The target is Alpha-D-ribose 1-methylphosphonate 5-triphosphate synthase subunit PhnH, from Maritalea.

Target sequence: MAAPQRNHEEAFANAAFDAMLSATARPGQIETLPDSDFGPVVAALIDRECTFFASDEVLIQQLSETGARFTSIGEADFVFCRASELSALLPKVKIGSDLYPDDGATLIVSARLAKGDKLRLSGPGIKRHKDVAIAGIERAVWDHRARQIRYPTGFDMLIVDGAQLMALPRSTKVEVL

Starting antibody, heavy and light variable domains, each numbered sequentially: VH: EVQLVESGGGLVKPGGSLKLSCTASGFTFSKYLMSWVRQTPEKRLEWVAFINNNGNLKYYPDTVKGRFTISRDNAENTLYLQMSSLKSEDTAIYYCARDYEFSFDYWGLGTTLTVSS VL: DIQMTQSPSSLSASLGGRVTITCKASQDVGILVAWYQHKPGKGPRLLIHYAKRLQPGIPSRFSGSGSGRDYSFSISNLEPEDVATYYCLQSYSLDSFGAGTKLELK

Backbone model:
């Protein structure tokens, strides 16, 4: 009796996608990706129909090899960045409109999880509140995020630290402690 | 055709206040990020204020933070810079600039502020 | 704050010639560099954004290159209208300009 064989790349992308779904359903919970850094996220989310922005030329080339299209930041569905870039990027990402609130961007951010500034999360998928820690993101960024998001318009964040993943959807309230 | 027209410059004593205006035309003003940039007498360009499209996010460099306030009236297609506690080093030509694609793609001709005793 | 160190402060060159201006960033600013031309009595004019991309309507004799921390801007086939002061800008973290390069013709 033999089990069906799955393509290794397909299994990798499915594992990454499952982790992202779990993280989004339970904001603030740390999930495990099948490999480190942006690769699993790219495998799960990015294809030739996607648009993206990044400031790093090597990353732009790597993302373009998927067939995805580099665009202006205000038109990009996916924005890849380091935590240190968020102050410059947040004002410029698309947030959707009253007619098309789901047009907001998804930010894929490298930062450090379970260290640094203490944050209190609340909203859908969180029972009362959840306290987390994130290092590398300036405290002012959280205030700026709160001012920019007018639910259901806004943007979503996926934070990557090695093989660790945390989601902060636009519906999640973030309070700096 | 994109046009940005600054006004309100003049001569002010140290410690004084002045409000600059910029009228925009030729584009949908409310969809664009805007900045003020100044040119000093030494011919240096310095960014001094940023505002996002709906006005709820504003940035300033440390040199002017607390003294300058950027604002916008999207119904009147007008950008403002309220300046207070003015210093001699604030003497400059002030430009209204449209912020697009991590650059300032259109600028006005500028309005001159002189801060002098 | 990110410093943009622009060199040289001034240049003198012949018609039809080529000049190169450099900017060095105090840290990695990726592709988030722009180049401007400024003439007295006018507003600055955007020539290049994203380090290398020409604005619509800018002649191809203007070019930009670089990434990371080191950026170059060149004008080939110099024409009289190129007499101006040129500035680089980084927009990675708060905007900051280079000190400028004044270009004159011999």
């Amino acid at each position: 009796m033999a089990a069906p064989q799955r393509n290794h790349e397909e299994a990798f992308a499915n594992a990454a996608f499952d982790a992202m779904l779990s993280a989004t359903a339970r904001p603030g919970q740390i999930e495990t990706l099948p490999d480190s850094d942006f690769g699993p996220v790219v495998a799960a989310l990015i294809d030739r129909e996607c648009t993206f922005f990044a400031s790093d030329e090597v990353l732009i080339q790597q993302l373009s090899e998927t067939g995805a299209r580099f665009t202006s930041i205000g038109e990009a569905d996916f924005v890849f960045c380091r935590a240190s870039e968020l102050s410059a990027l947040l004002p410029k990402v698309k947030i959707g409109s009253d007619l098309y609130p789901d047009d907001g961007a998804t930010l894929i951010v490298s930062a450090r999880l379970a260290k640094g500034d203490k944050l209190r999360l609340s909203g859908p998928g969180i029972k009362r509140h959840k306290d987390v820690a994130i290092a590398g993101i300036e405290r002012a960024v959280w205030d700026h995020r709160a001012r920019q998001i007018r639910y259901p318009t806004g943007f979503d964040m996926l934070i990557v630290d090695g093989a660790q993943l945390m989601a902060l959807p636009r519906s999640t309230k973030v309070e700096v402690l | 055709e994109v046009q940005l027209v600054e006004s309100g410059g003049g001569l002010v004593k140290p410690g004084g206040s002045l409000k600059l205006s910029c009228t925009a035309s030729g584009f949908t003003f409310s969809k664009y990020l805007m900045s003020w940039v100044r040119q000093t007498p030494e011919k240096r360009l310095e960014w001094v204020a940023f505002i996002n499209n709906n006005g709820n996010l504003k940035y300033y460099p440390d040199t002017v933070k607390g003294r300058f306030t950027i604002s916008r009236d999207n119904a009147e297609n007008t950008l403002y810079l309220q300046m207070s506690s003015l210093k001699s080093e604030d003497t400059a030509i002030y430009y209204c600039a449209r912020d697009y694609e991590f650059s300032f793609d259109y600028w006005g001709l500028g309005t001159t502020l002189t801060v002098s005793s | 704050d990110i410093q943009m160190t622009q060199s040289p402060s001034s240049l003198s060159a012949s018609l039809g010639g080529r000049v190169t201006i450099t900017c060095k960033a105090s840290q990695d600013v990726g592709i988030l560099v722009a180049w401007y031309q400024h003439k007295p009595g006018k507003g600055p004019r955007l020539l290049i954004h994203y380090a290398k991309r020409l604005q619509p309507g800018i002649p191809s004799r203007f070019s930009g290159s670089g990434s990371g921390r080191d950026y170059s801007f060149s004008i080939s086939n110099l024409e009289p209208e190129d007499v101006a002061t040129y500035y680089c800008l980084q927009s990675y973290s708060l905007d900051s300009f280079g000190a400028g390069t004044k270009l004159e013709l011999k």

Every structure here is a computed model, and whether a change raises, lowers or preserves binding is likewise a computed judgment, not a measurement.

Problem: In the starting design, which is the first working design, F102 sits in the third heavy-chain loop (H3). Make the replacement heavy F102->L. Does predicted binding change?

Solution: Hardly: the mutant ranks about level, and the working design keeps F102. In both versions residue 102 lies against target F53, I73, L89 and K92. Leucine is smaller and not aromatic, but it is still hydrophobic, which is probably what this mostly greasy patch asks for.

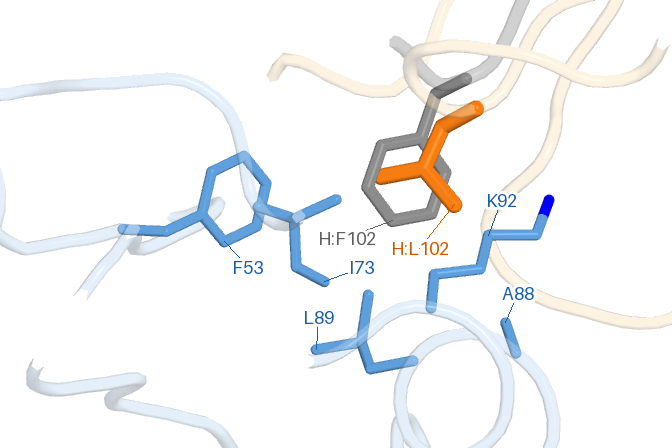
Close-up of heavy F102->L, with the old side chain in gray, the new one in orange and target residues F53, I73, A88, L89 and K92 in blue. The close-ups each come from a single predicted structure, whose polar contacts are dashed; only those that persist from model to model count as bonds in the text.

Problem: Now make three replacements together: heavy F50->Y and heavy L57->I, both in the second heavy loop (H2), and light I31->G in the first light loop (L1). What happens to the ranking?

Solution: The mutant ranks far worse, so the working design is unchanged. Before, heavy F50 rests on target P91, and heavy L57 on P91 and H144. Light I31 touches S55, I60 and F70, and its backbone hydrogen-bonds to the backbone of S55. Afterward the model no longer places the antibody with confidence, so there are no new contacts to read. Glycine has no side chain to offer that pocket, a plausible part of the loss, but the trio cannot be separated here.

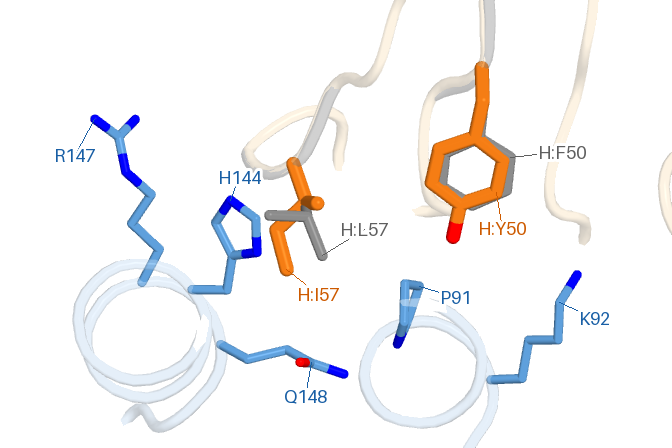
Heavy L57->I and heavy F50->Y laid onto the earlier design's pose, with target residues P91, K92, H144, R147 and Q148.

Problem: Two heavy-chain replacements come next: N56->D in H2 and D99->Y in H3. Is the double mutant a better or a poorer predicted binder?

Solution: It is a poorer one, and neither replacement is kept. The N56 side chain hydrogen-bonds to the backbone of target R147; D56 instead forms a salt bridge with target R150. D99 has a salt bridge with target K92, whereas Y99 only lies against that lysine. Losing the negative charge opposite K92 may be the cost, but this pair alone cannot prove it.

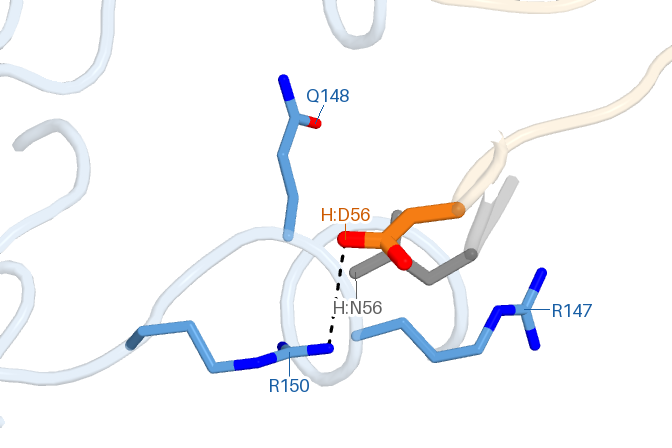
Close-up of heavy N56->D, with target residues R147, Q148 and R150.

Problem: Return to heavy position 102 with a larger aromatic, F102->W, and add light D28->A in L1. Does the working design give way?

Solution: No, the double mutant ranks far worse. F102 had its hydrophobic contacts with F53, I73, L89 and K92. Light D28 had a salt bridge with target R82, though it also sat near target D56, a like charge. With both replaced, the predicted pose is too uncertain to show what either new residue does. Tryptophan's bulk and the lost charge are both possible causes, and nothing here chooses between them.

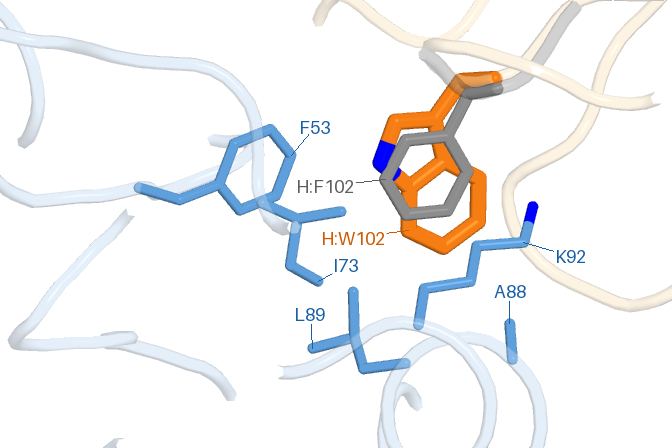
Close-up of heavy F102->W, with target residues F53, I73, A88, L89 and K92.

Problem: Shorten an acid in H3 with heavy E101->D, and trim the third light loop (L3) with light S93->A. How does this mutant compare?

Solution: It ranks better and becomes the working design, carrying heavy D101 and light A93. The contacts do not explain why. E101 both touches and hydrogen-bonds to target S72, while D101 keeps only the touch. Light residue 93 grazes target A88 before and after. The gain belongs to the pair, with no way to divide it.

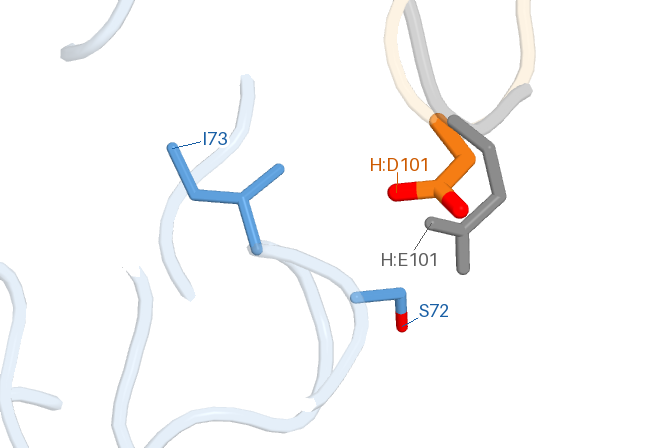
Close-up of heavy E101->D, with target residues S72 and I73.

Problem: Test heavy N56->D again, this time by itself on the new working design. Does it matter?

Solution: Very little; the mutant ranks about the same, and N56 stays. As before, a hydrogen bond to the backbone of R147 is exchanged for a salt bridge with R150. An acid near an arginine is a sensible pairing, and it seems to make up for the bond it replaces. This also shifts suspicion for the earlier double mutant toward D99->Y, although that test was run on a slightly different background.

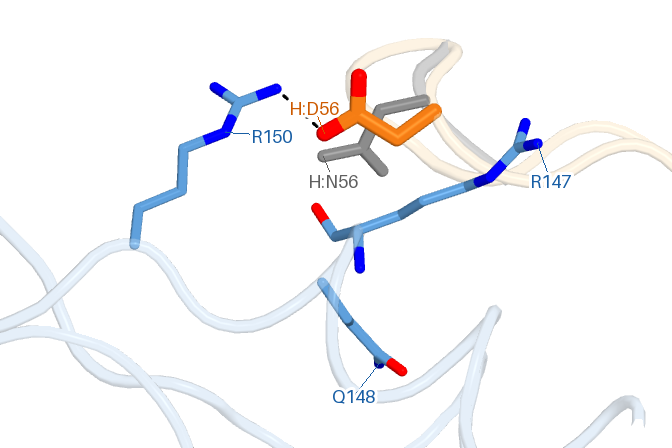
Close-up of heavy N56->D, with target residues R147, Q148 and R150.

Problem: Replace a greasy residue in the first heavy loop (H1) with a polar aromatic one: heavy L33->H. What is the effect?

Solution: The mutant ranks far better, and H33 joins the working design. Because it is a lone replacement, the credit is its own. Both L33 and H33 lie against target K92, and with histidine in place, heavy F50 also reaches K92. A polar ring may suit the neighborhood of a charged lysine better than leucine does, but these modest contact changes do not account for so large a gain.

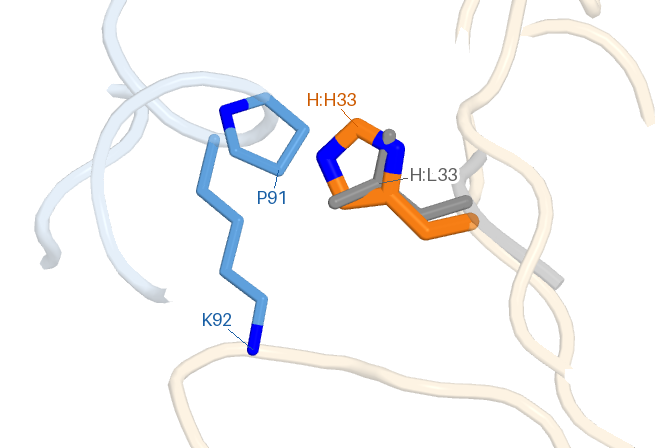
Close-up of heavy L33->H, with target residues P91 and K92.

Problem: Make three heavy-chain replacements: L57->D and Y59->N in H2, and Y100->H in H3. Can added polarity help here?

Solution: Not in this combination, which ranks far worse and is dropped. D57 does gain a hydrogen bond to target H144 and a salt bridge with R147, while still touching P91, H144 and Q148. But N59 loses everything Y59 had: contact with S87, P91 and H144, plus hydrogen bonds to H144 and to the backbone of S87. Y100 merely grazed S72, and H100 has no lasting contact. The bonds from heavy N56 to the R147 backbone and from D101 to the I73 backbone vanish too. The new charge pairing apparently does not repay these losses, though the share of each replacement is unknown.

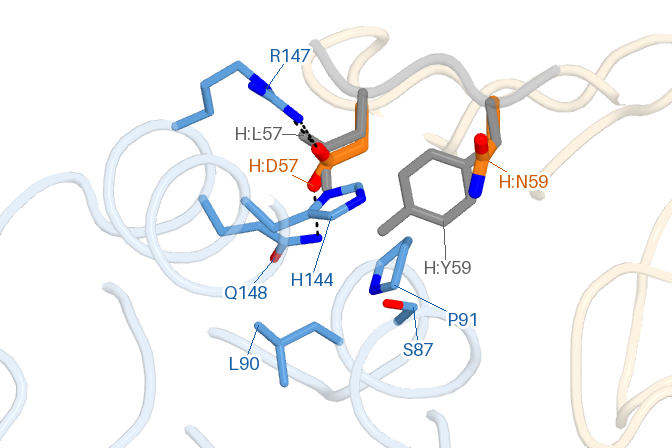
Close-up of heavy L57->D and heavy Y59->N, with target residues S87, L90, P91, H144, R147 and Q148.

Problem: Try heavy L57->I alone. Does the shape of this hydrophobic side chain matter?

Solution: Apparently not: the two rank about level, and L57 remains. Both residues cover target P91, H144, R147 and Q148. Leucine and isoleucine are equal in size and similarly hydrophobic, which fits the result. It also makes L57->I an unlikely culprit in the earlier triple mutant.

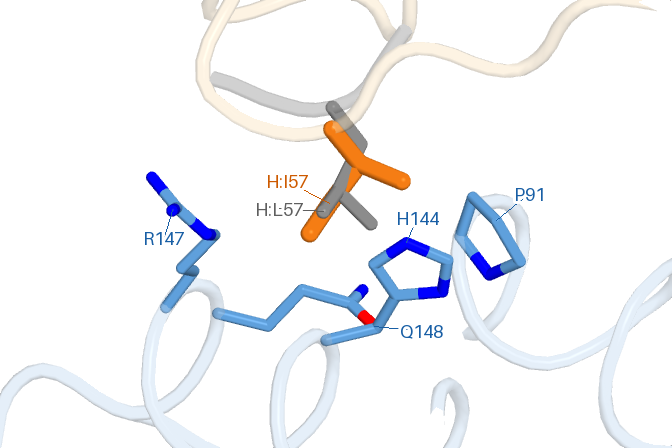
Close-up of heavy L57->I, with target residues P91, H144, R147 and Q148.

Problem: Combine heavy L57->M with heavy D101->E, which restores the original acid in H3. Is anything gained or lost?

Solution: Predicted binding is about the same, so the working design stands. M57 still covers P91, H144 and Q148 but no longer R147. E101 still touches S72 but gives up the hydrogen bond D101 makes to the I73 backbone. Either these small losses matter little, or the two effects offset each other.

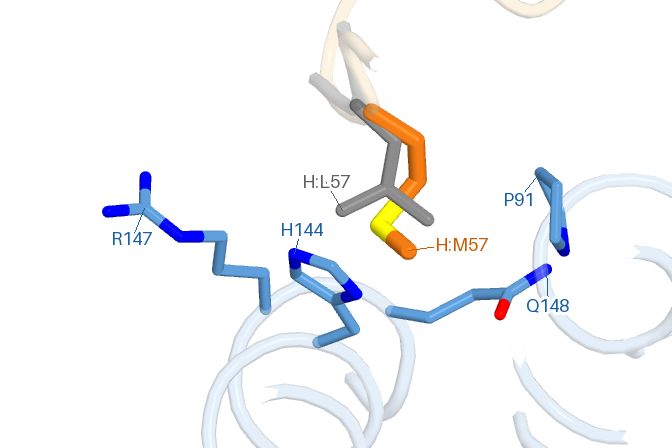
Close-up of heavy L57->M, with target residues P91, H144, R147 and Q148.

Problem: Bring together heavy N53->K and L57->I in H2 with F102->M in H3. Where does this mutant rank?

Solution: It ranks better, and all three replacements are carried forward. M102 covers the same F53, I73, L89 and K92 as F102, and I57 matches L57. Residue 53 has no steady target contact as either asparagine or lysine, and D101 loses its bond to the I73 backbone. The contacts therefore do not explain the gain. L57->I was neutral alone, so N53->K, F102->M or the combination is the likelier source.

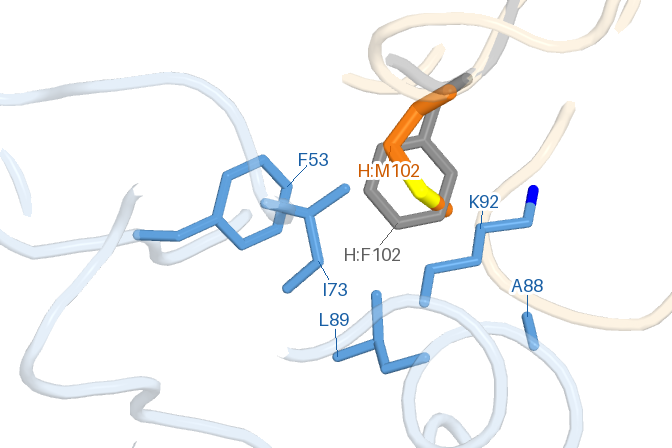
Close-up of heavy F102->M, with target residues F53, I73, A88, L89 and K92.

Problem: In the second light loop (L2), replace a lysine: light K52->H. Does the working design miss it?

Solution: Not noticeably; the mutant ranks about level, and K52 is retained. K52 forms a salt bridge with target E57, and H52 makes no steady contact at all. This charge pair, probably at the edge of the interface, seems to add little to predicted binding.

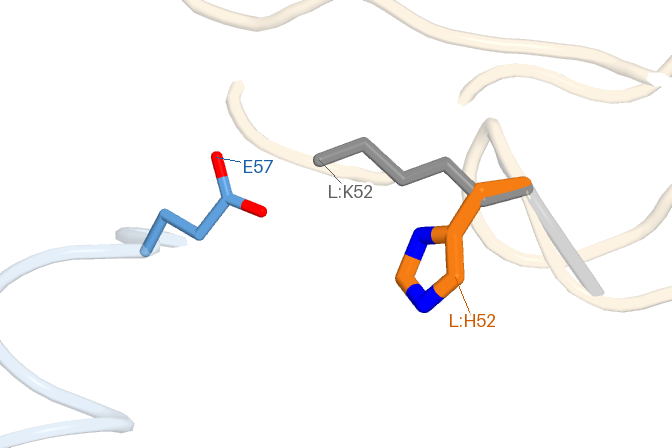
Close-up of light K52->H, with target residue E57.

Problem: Make three conservative-looking replacements: heavy F50->L and Y59->F in H2, and light I31->L in L1. Are they harmless?

Solution: No, together they make a poorer predicted binder, and none is kept. L50 only brushes P91 and K92, where F50 sat firmly. F59 lacks tyrosine's hydroxyl; the hydrogen bond to H144 goes, as does contact with P91. Light L31 keeps its backbone bond to S55, but its side chain leaves S55, I60 and F70 for E57. D101 regains its bond to the I73 backbone and M102 reaches A88, yet these gains do not compensate. Which replacement costs most is unresolved.

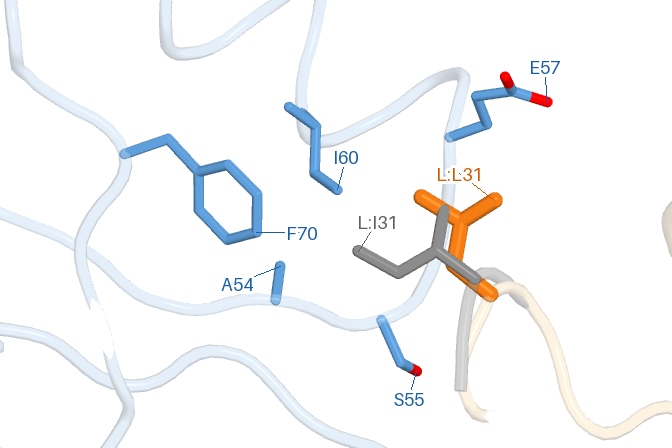
Close-up of light I31->L, with target residues A54, S55, E57, I60 and F70.

Problem: Finally, alter three H2 residues: heavy N52->L, I57->T and K58->R. Does the loop tolerate it?

Solution: It does not; the mutant ranks far worse. L52 gains firm contact with P91, which N52 only skimmed. T57, however, holds on to H144 alone, giving up P91, R147 and Q148. R58 loses a slight touch on H144, and the N56 bond to the R147 backbone disappears. Threonine is smaller and more polar than isoleucine, a likely but unisolated part of the loss.

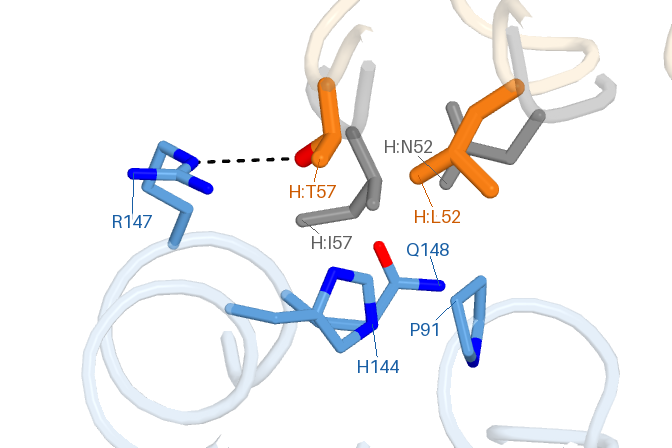
Close-up of heavy I57->T and heavy N52->L, with target residues P91, H144, R147 and Q148.

The best design is therefore the one carrying heavy L33->H, N53->K, L57->I, E101->D and F102->M, with light S93->A. It ranks far better than the start, as a prediction.

Final antibody, heavy and light variable domains: VH: EVQLVESGGGLVKPGGSLKLSCTASGFTFSKYHMSWVRQTPEKRLEWVAFINKNGNIKYYPDTVKGRFTISRDNAENTLYLQMSSLKSEDTAIYYCARDYDMSFDYWGLGTTLTVSS VL: DIQMTQSPSSLSASLGGRVTITCKASQDVGILVAWYQHKPGKGPRLLIHYAKRLQPGIPSRFSGSGSGRDYSFSISNLEPEDVATYYCLQSYALDSFGAGTKLELK

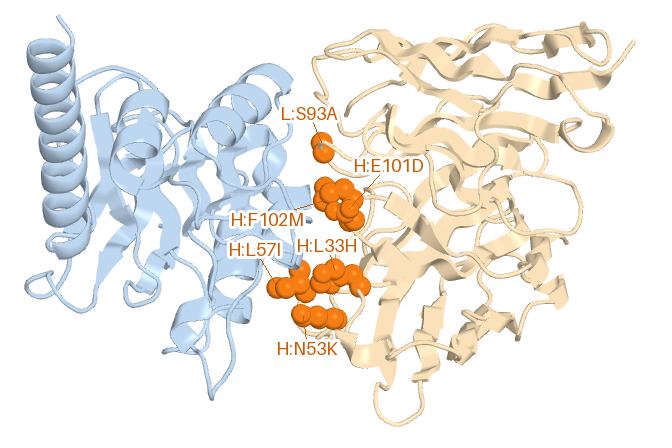
The whole final complex, target in pale blue and binder in pale orange, with the side chains that differ from the start shown as orange spheres.

What does this target want from a binder? The predictions favor heavy H33 beside K92, the clearest single gain. They favor a hydrophobic side chain at heavy 57, over P91 and H144: leucine and isoleucine are interchangeable, methionine looks acceptable, and aspartate and threonine appear only in mutants that fall far. Heavy 102 also wants a hydrophobic residue, against F53, I73 and L89; phenylalanine, leucine and methionine all serve, while tryptophan is best avoided until tested alone.

Keeping heavy F50, heavy Y59 and light I31 looks prudent, since every mutant that alters them ranks worse, though always in company. An acid at heavy 99, facing K92, is probably worth keeping for the same reason. Light D28 remains an open question. There is more freedom at heavy 56, where asparagine and aspartate rank alike, and at light 52, where a salt bridge can go at little predicted cost. Above all, the predictions warn against trading broad contact around P91 and H144 for a new polar bond or two.